# Changing a minibinder against UPF0301 protein Cgl3084/cg3414

The target is UPF0301 protein Cgl3084/cg3414 from Corynebacterium glutamicum.

Target sequence: MERNEVAPGMLLVAAPDMASEDFERSIVLIIEHSPATTFGVNISSRSDVAVANVLPEWVDLTSKPQALYIGGPLSQQAVVGLGVTKPGVDIENSTSFNKLANRLVHVDLRSAPEDVADDLEGMRFFAGYAEWAPGQLNEEIEQGDWFVTPALPSDIIAPGRVDIWGDVMRRQAMPLPLYSTFPSDPSDN

Starting binder: SLGFPLNPAAALIVLKSFVRRKVRALGSRATGTKEEQWERLLVQARKSFPGAPESVFEGARREFLQ

Backbone model:
């Protein structure tokens, strides 16, 4: 039975019983993975900050609702731009894109938006990120804190996403889809 | 580095929003007086946002104590 390895472009799917304040009911996209460290971006936590208020030149490329997301506890004064390229874009030779997997890219925001707009199907923006020390992520996976599954373009850029964790859980093997009907926080009802 | 730094005005917008969000989440478990709650929340908020200007925490305090 093949198992999914941690690699750029893979999602860490928080287990239903995850107890961490920062990561319960979260989906983390892996951006970099090496023996020294793993960097990831929580793609599932929408903030009340509009992209128009912080990165106005990028708003037209941003998937609706065009909100800034909370990518993690580290470096929240900096933004990670994630995107999906159109089919046929030469990602490997681009100076604007770092390939994660397939058409998923980390976009270099030093680029002018007009220089990349024709290459992208959409983008989202994330303030901050998460980091795992050597061995730490593997220990958390072995303890059952995370499932690992490939990211889909829709996980990043589909408009109107409200419950990304629920959507990802619905496409997993049973019994995981059964948890997707629970609210993210009962107190928010 | 992984992230692209925001200009100072944009960074302040983000920090104000994220600190307010953290304070609301922590304060929903009310115990003690509002001042006692704030003192505990502030310790955690400073740990979560170790570069934030003091004005961000002062703004969050005013909102929390209303």
């Amino acid at each position: 039975m093949e198992r999914n390895e941690v690699a750029p472009g893979m999602l860490l799917v928080a287990a239903p019983d995850m107890a961490s304040e920062d990561f319960e009911r979260s989906i983390v996209l892996i951006i970099e993975h090496s023996p020294a460290t793993t960097f990831g971006v929580n793609i599932s936590s929408r903030s009340d900050v509009a992209v128009a208020n912080v990165l106005p030149e990028w708003v037209d490329l941003t998937s609706k609702p065009q909100a800034l997301y909370i990518g993690g506890p580290l470096s929240q004064q900096a933004v990670v731009g994630l995107g999906v390229t159109k089919p046929g874009v030469d990602i490997e030779n681009s100076t604007s894109f770092n390939k994660l997997a397939n058409r998923l890219v980390h976009v270099d925001l030093r680029s002018a938006p007009e220089d990349v707009a024709d290459d992208l199907e959409g983008m989202r923006f994330f303030a901050g990120y998460a980091e795992w020390a050597p061995g730490q992520l593997n220990e958390e996976i072995e303890q059952g804190d995370w499932f690992v599954t490939p990211a889909l373009p829709s996980d990043i850029i589909a408009p109107g996403r409200v419950d990304i964790w629920g959507d990802v859980m619905r496409r997993q093997a049973m019994p995981l889809p059964l948890y997707s009907t629970f609210p993210s926080d009962p107190s928010d009802n | 580095s992984l992230g692209f730094p925001l200009n100072p005005a944009a960074a302040l917008i983000v920090l104000k929003s994220f600190v307010r969000r953290k304070v609301r989440a922590l304060g929903s478990r009310a115990t003690g007086t509002k001042e006692e709650q704030w003192e505990r929340l502030l310790v955690q908020a400073r740990k979560s946002f170790p570069g934030a200007p003091e004005s961000v925490f002062e703004g969050a305090r005013r909102e929390f104590l209303q």

All structures and binding outcomes here are computed predictions, not measurements.

## I13L and L15A

Are I13L and L15A together predicted to strengthen or weaken binding?

Prediction: Weaken it. In the binder's first helix, Ile13 rests on target Val54, whereas leucine meets Asn53 instead. Ala15 loses the contact Leu15 makes with target Gln77. Either change could be responsible, and the starting design remains the template.

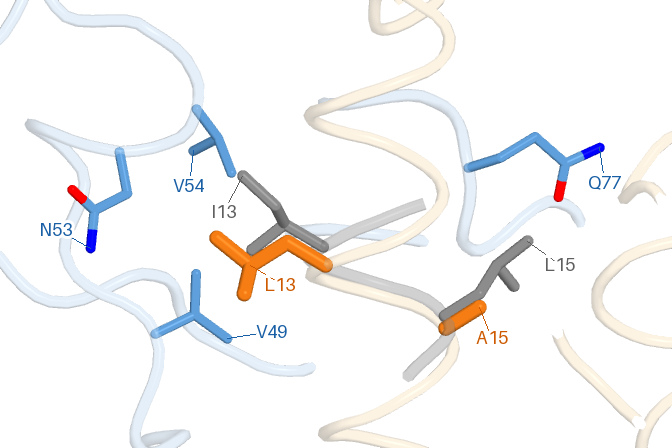
I13L and L15A near target Val49, Asn53, Val54 and Gln77, with old side chains gray, new ones orange and target residues blue. Here and below, any dashes link polar atoms that lie close in one sampled model; the discussion ignores those that don't recur across predictions.

## L6F

Where does L6F belong: stronger binder, weaker binder or no change?

Prediction: A much weaker binder. Leu6, in the binder's opening loop, nestles against target Leu55, Gln77 and Val79, and forms a backbone hydrogen bond with Gln77. With phenylalanine, the complex cannot be modelled reliably, suggesting that a rigid ring fits poorly here.

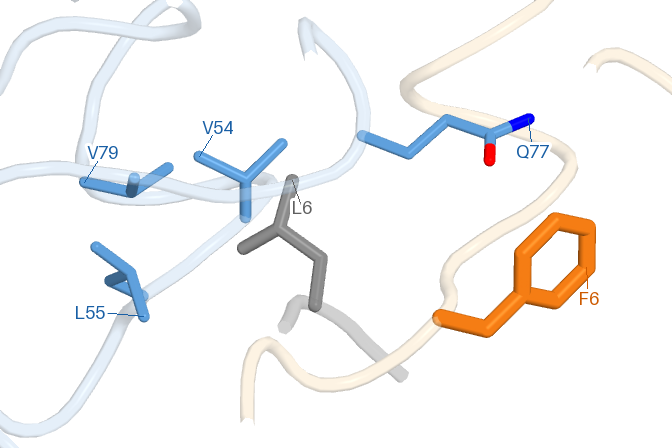
L6F laid onto the template's pose, beside target Val54, Leu55, Gln77 and Val79.

## L6M

Would L6M be a gain or a loss for binding?

Prediction: Neither. Methionine keeps the backbone bond and the packing on target Gln77 and Val79, trading Leu55 for Val54, which the binder's Ile13 stops touching. A flexible, greasy chain seems an adequate substitute, but the template keeps leucine.

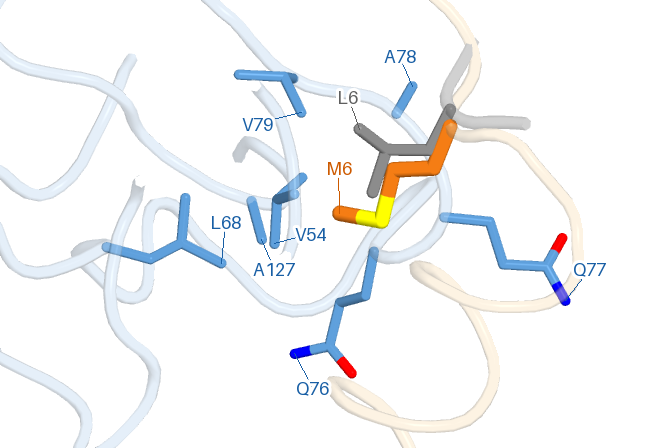
L6M with target Val54, Gln77 and Val79.

## A45G

Does A45G give better affinity than the template has?

Prediction: Yes, better affinity. Neither alanine nor glycine at this second-helix position makes lasting contact with the target, so the effect is probably indirect. The binder's Ile13 gains target Val49, Arg20 forms a salt bridge with target Asp48, and Arg21 hydrogen-bonds to target Gln76. Meanwhile, its Phe18 leaves target Ile70, Gln76 and Ala127. Glycine may let the helices settle differently, and this candidate becomes the template.

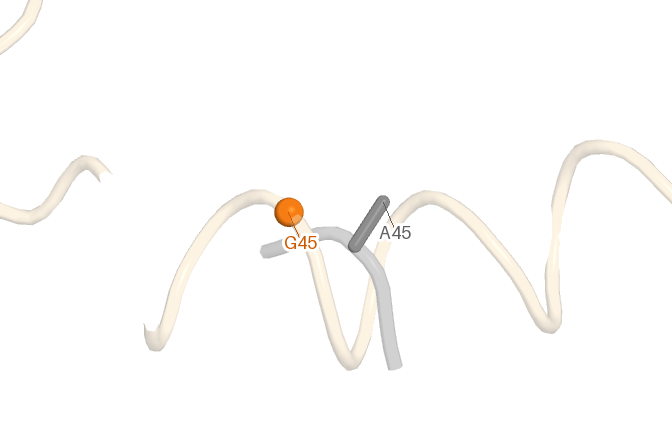
A45G with the old binder laid onto the new pose, and no target residue near enough to draw.

## L6A and F49L

True or false: the candidate with L6A and F49L binds less tightly than the template.

Prediction: True, far less tightly. No dependable binding pose emerges. Alanine shortens the side chain at position 6, while leucine replaces a binder loop ring that lies against target Gln76 and Gln77. Lost packing at either site could explain the drop.

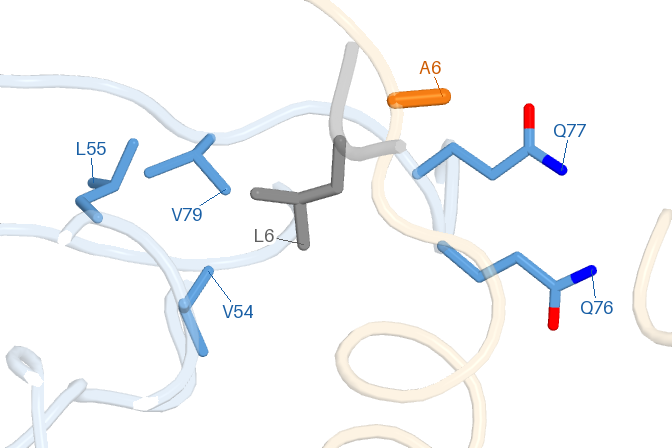
L6A among target Val54, Leu55, Gln76, Gln77 and Val79.

## G3A

Should G3A bind worse than the template?

Prediction: No, about the same. The binder's Gly3 only grazes target Ala78, Val79 and Val80. Alanine's methyl group settles against Ala78 and Tyr129, but the binder's Leu2 loses target Val80, perhaps cancelling any benefit. Glycine stays.

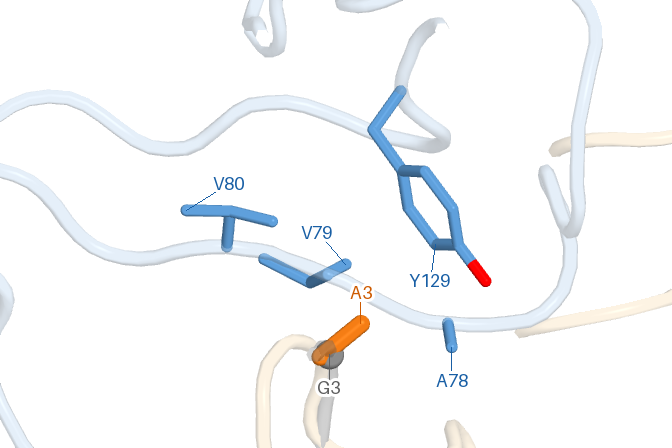
G3A beside target Ala78, Val79, Val80 and Tyr129.

## F4Y and L6N

Are F4Y and L6N together expected to strengthen or weaken binding?

Prediction: Weaken it greatly. The template's Phe4 lies against target Leu109 and Arg110 and hydrogen-bonds to Val79, backbone to backbone. This candidate cannot be placed with confidence. Polar asparagine facing target Leu55 and Val79 is a plausible cause, though this pair alone cannot separate the changes.

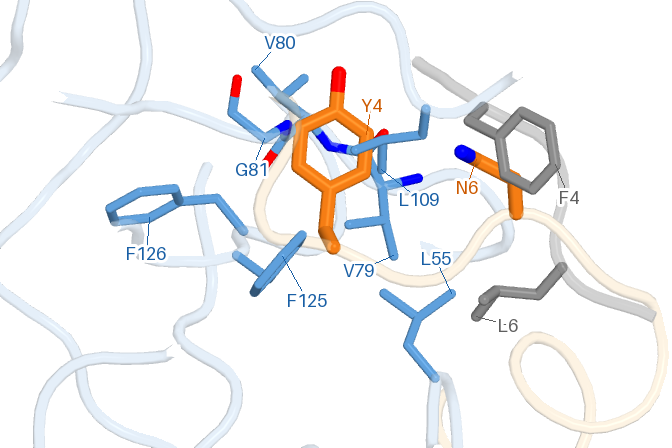
F4Y and L6N laid onto the template's pose, near target Leu55, Val79 and Leu109.

## G51E and E63D

Stronger binder, weaker binder or no change: which describes G51E with E63D?

Prediction: A much weaker binder. The binder's loop residue Gly51 only brushes target Gln77, while glutamate hydrogen-bonds to it. Position 63, in the third helix, has no stable target contact either way.

Elsewhere, the binder loses the bonds from Arg20 to target Asp48 and Arg21 to target Gln76, plus Ile13's contact with target Asn53. Its Phe18 returns to target Ser47, Ile70 and Gln76. The pair may undo the shift seen with A45G.

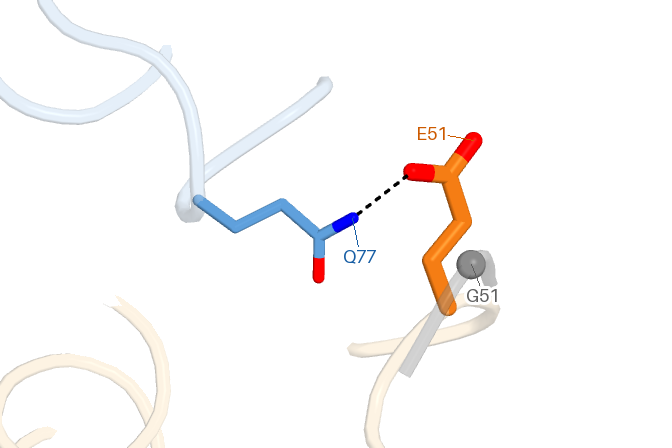
G51E near target Gln77, with the old binder laid onto the new pose.

## L2I

Would L2I be a gain or a loss for binding?

Prediction: A large loss. The binder's Leu2 sits against target Phe39, Val80 and Tyr129. Isoleucine keeps these, reaches Ile31 and Glu32, and makes a backbone hydrogen bond to His106. The contacts do not explain the loss, although branching nearer the backbone might strain the loop.

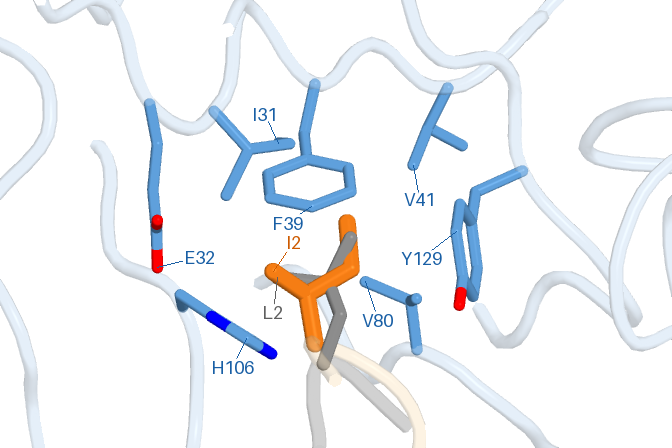
L2I among target Ile31, Glu32, Phe39, Val80, His106 and Tyr129.

## I13V and R21Y

Do I13V and R21Y improve on the template's affinity?

Prediction: No, affinity is far poorer. The binder's shorter Val13 keeps target Val49 and Val54 but loses Asn53. Tyr21 still leans on target Ile70, without arginine's hydrogen bond to Gln76. The binder's Phe18 again picks up target Ser47, Ile70 and Gln76, evidently without compensating. Either change may be to blame.

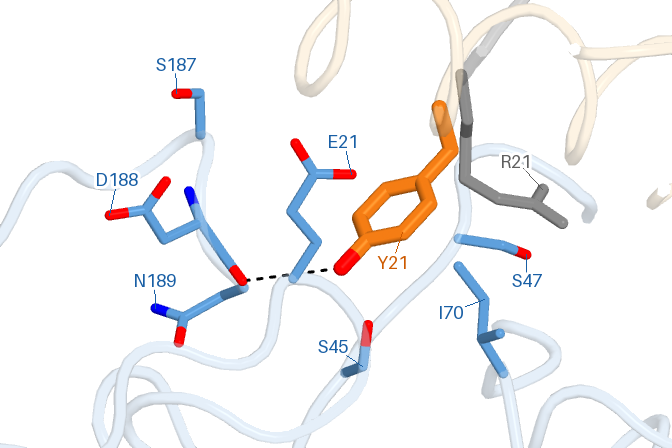
R21Y near target Glu21, Ser47 and Ile70.

## F4Y and A11T

True or false: the candidate with F4Y and A11T binds less tightly than the template.

Prediction: False, it binds more tightly. Tyr4 preserves phenylalanine's contacts with target Val79, Leu109 and Arg110. In the first helix, Thr11 presses against target Gln77, which alanine only skims, and the binder's Pro50 gains a backbone hydrogen bond to that same glutamine.

A snugger fit around Gln77 may be the reason, though neither change can claim the credit alone. Both enter the template. The result also points to L6N as the likelier problem in the earlier F4Y pairing.

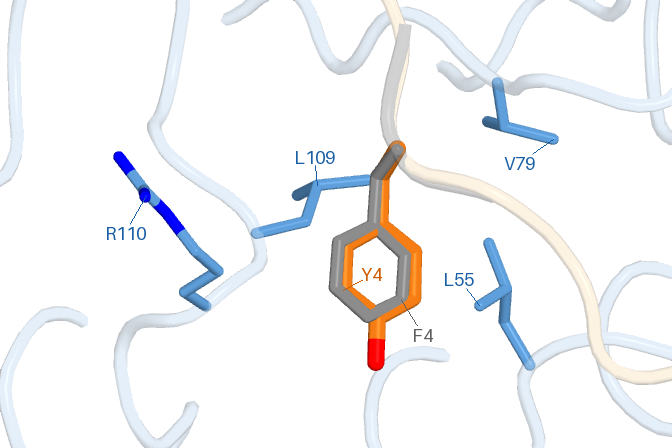
F4Y with target Leu55, Val79, Leu109 and Arg110.

## L6K and R20L

Should the candidate with L6K and R20L bind worse than the template?

Prediction: Yes, far worse. Its position on the target is uncertain. Lysine brings a charge to the greasy site by target Leu55 and Val79, and Leu20 cannot form arginine's salt bridge with target Asp48. Both could be costly.

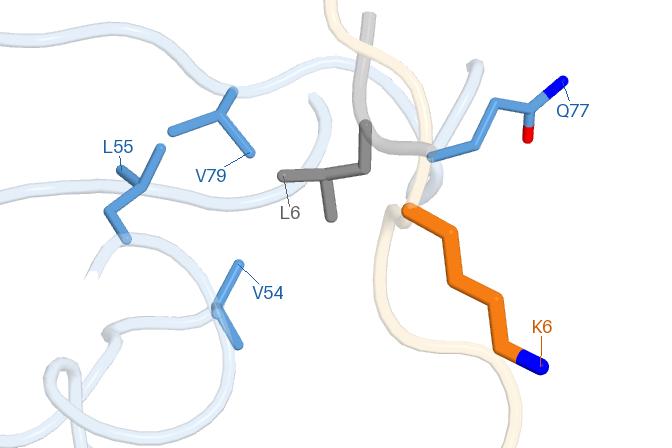
L6K beside target Val54, Leu55, Gln77 and Val79.

## G3M and Y4W

Are G3M and Y4W together predicted to strengthen or weaken binding?

Prediction: Neither, binding stays about level. Unlike glycine, Met3 spreads across target Phe39, Ala78, Val79, Val80, Gly128 and Tyr129. Trp4 keeps tyrosine's contacts and adds packing on target Val79, but the binder's Leu2 loses target Tyr129. The extra bulk seems tolerated without helping, and the template is unchanged.

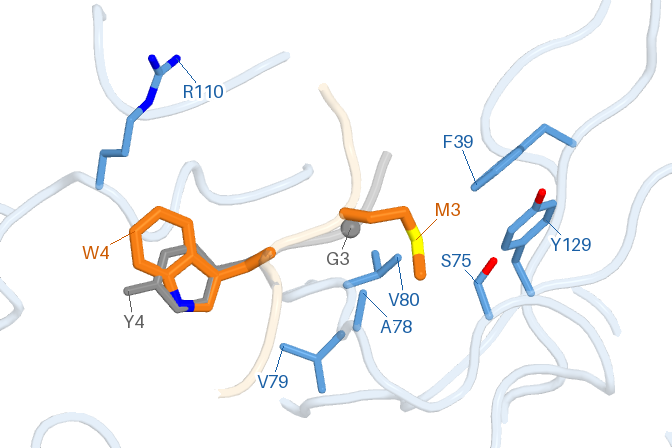
G3M and Y4W near target Phe39, Ala78, Val79, Val80, Arg110 and Tyr129.

## L6F and F49H

Does L6F with F49H make a stronger binder, a weaker one or no difference?

Prediction: A much weaker one. Again there is no trustworthy pose. Histidine offers a more polar ring where the binder's Phe49 meets target Gln76 and Gln77. Since L6F alone is already predicted to be very damaging, little can be learned about F49H.

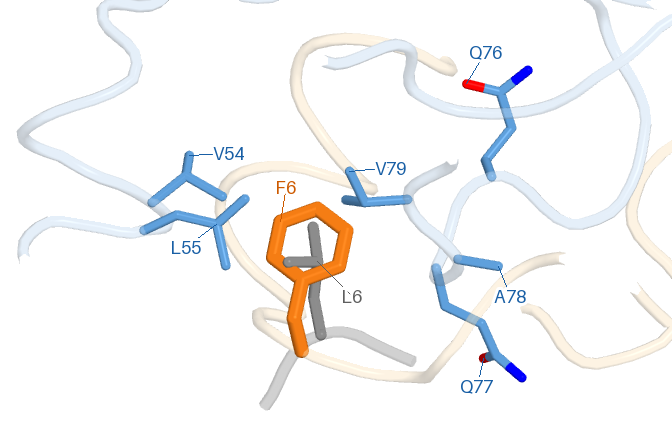
L6F with target Val54, Leu55, Gln77 and Val79.

## L2F and F49Y

Would L2F with F49Y be a gain or a loss for binding?

Prediction: A large loss. Phe2 touches target Ile31, Phe39, Val80 and Tyr129, just as leucine does in this template. Tyr49 keeps the packing on target Gln76 and Gln77 and adds a hydrogen bond to Gln76. These contacts leave the drop unexplained, though L2I also suggests that position 2 is sensitive to shape.

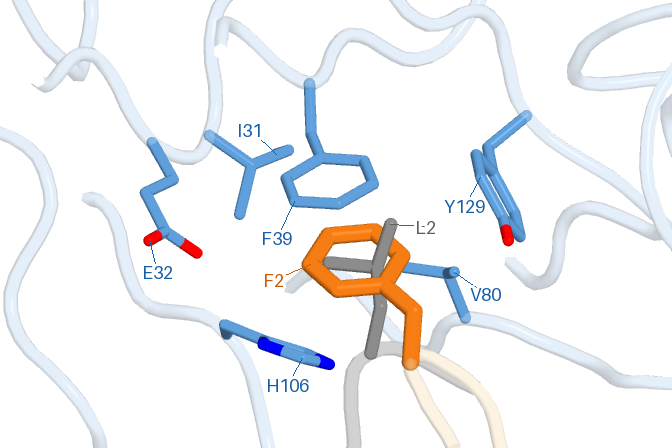
L2F among target Ile31, Phe39, Val80 and Tyr129.

## S48T

Does S48T give better affinity than the template has?

Prediction: No, about equal affinity. In the binder's second helix, Ser48 hydrogen-bonds to the backbone of target Pro73. Threonine loses that bond but keeps the packing on Gln76 and the backbone bonds with Ser75 and Gln76, which may matter more. Serine stays.

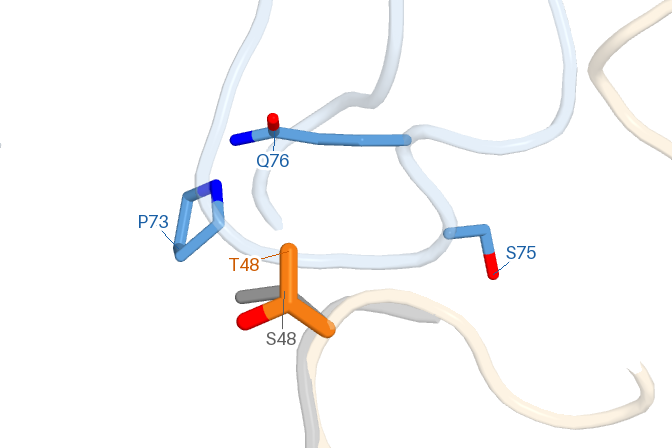
S48T beside target Pro73, Ser75 and Gln76.

## What this target wants from a binder

The best design carries F4Y, A11T and A45G. It is predicted to bind far better than the starting design, with a confidently modelled interface.

Final binder: SLGYPLNPAATLIVLKSFVRRKVRALGSRATGTKEEQWERLLVQGRKSFPGAPESVFEGARREFLQ

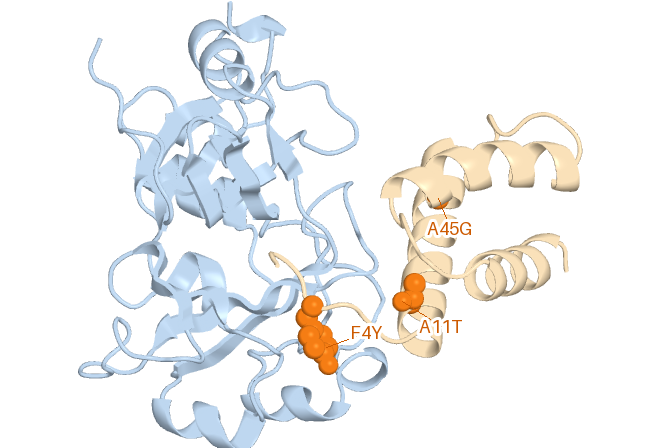
The final complex, with the target pale blue, the binder pale orange and side chains that differ from the start as orange spheres.

The predictions favor an opening loop that lays hydrophobic side chains on the target while bonding to the backbone of its Val79 and Gln77. Binder position 2 suits leucine, against target Ile31, Phe39, Val80 and Tyr129. Position 4 accepts an aromatic ring against target Leu109 and Arg110. Position 6 wants leucine or methionine beside target Val79.

Along the binder's first helix, they favor keeping Ile13 on target Val49, Asn53 and Val54, Arg20 paired with target Asp48, and Arg21 bonded to target Gln76, though these positions were only changed in pairs. Binder Thr11, Phe49 and Pro50 gather around target Gln77, serine or threonine at 48 holds the backbone of target Ser75 and Gln76, and Gly45 appears to help indirectly.

The clearest things to avoid are isoleucine at binder position 2 and phenylalanine at 6. Tiny, polar or charged residues at 6 are also suspect, as are replacements for Phe49, on evidence from paired changes. Extra contacts alone are a poor guide, since several candidates add them with no predicted gain in binding.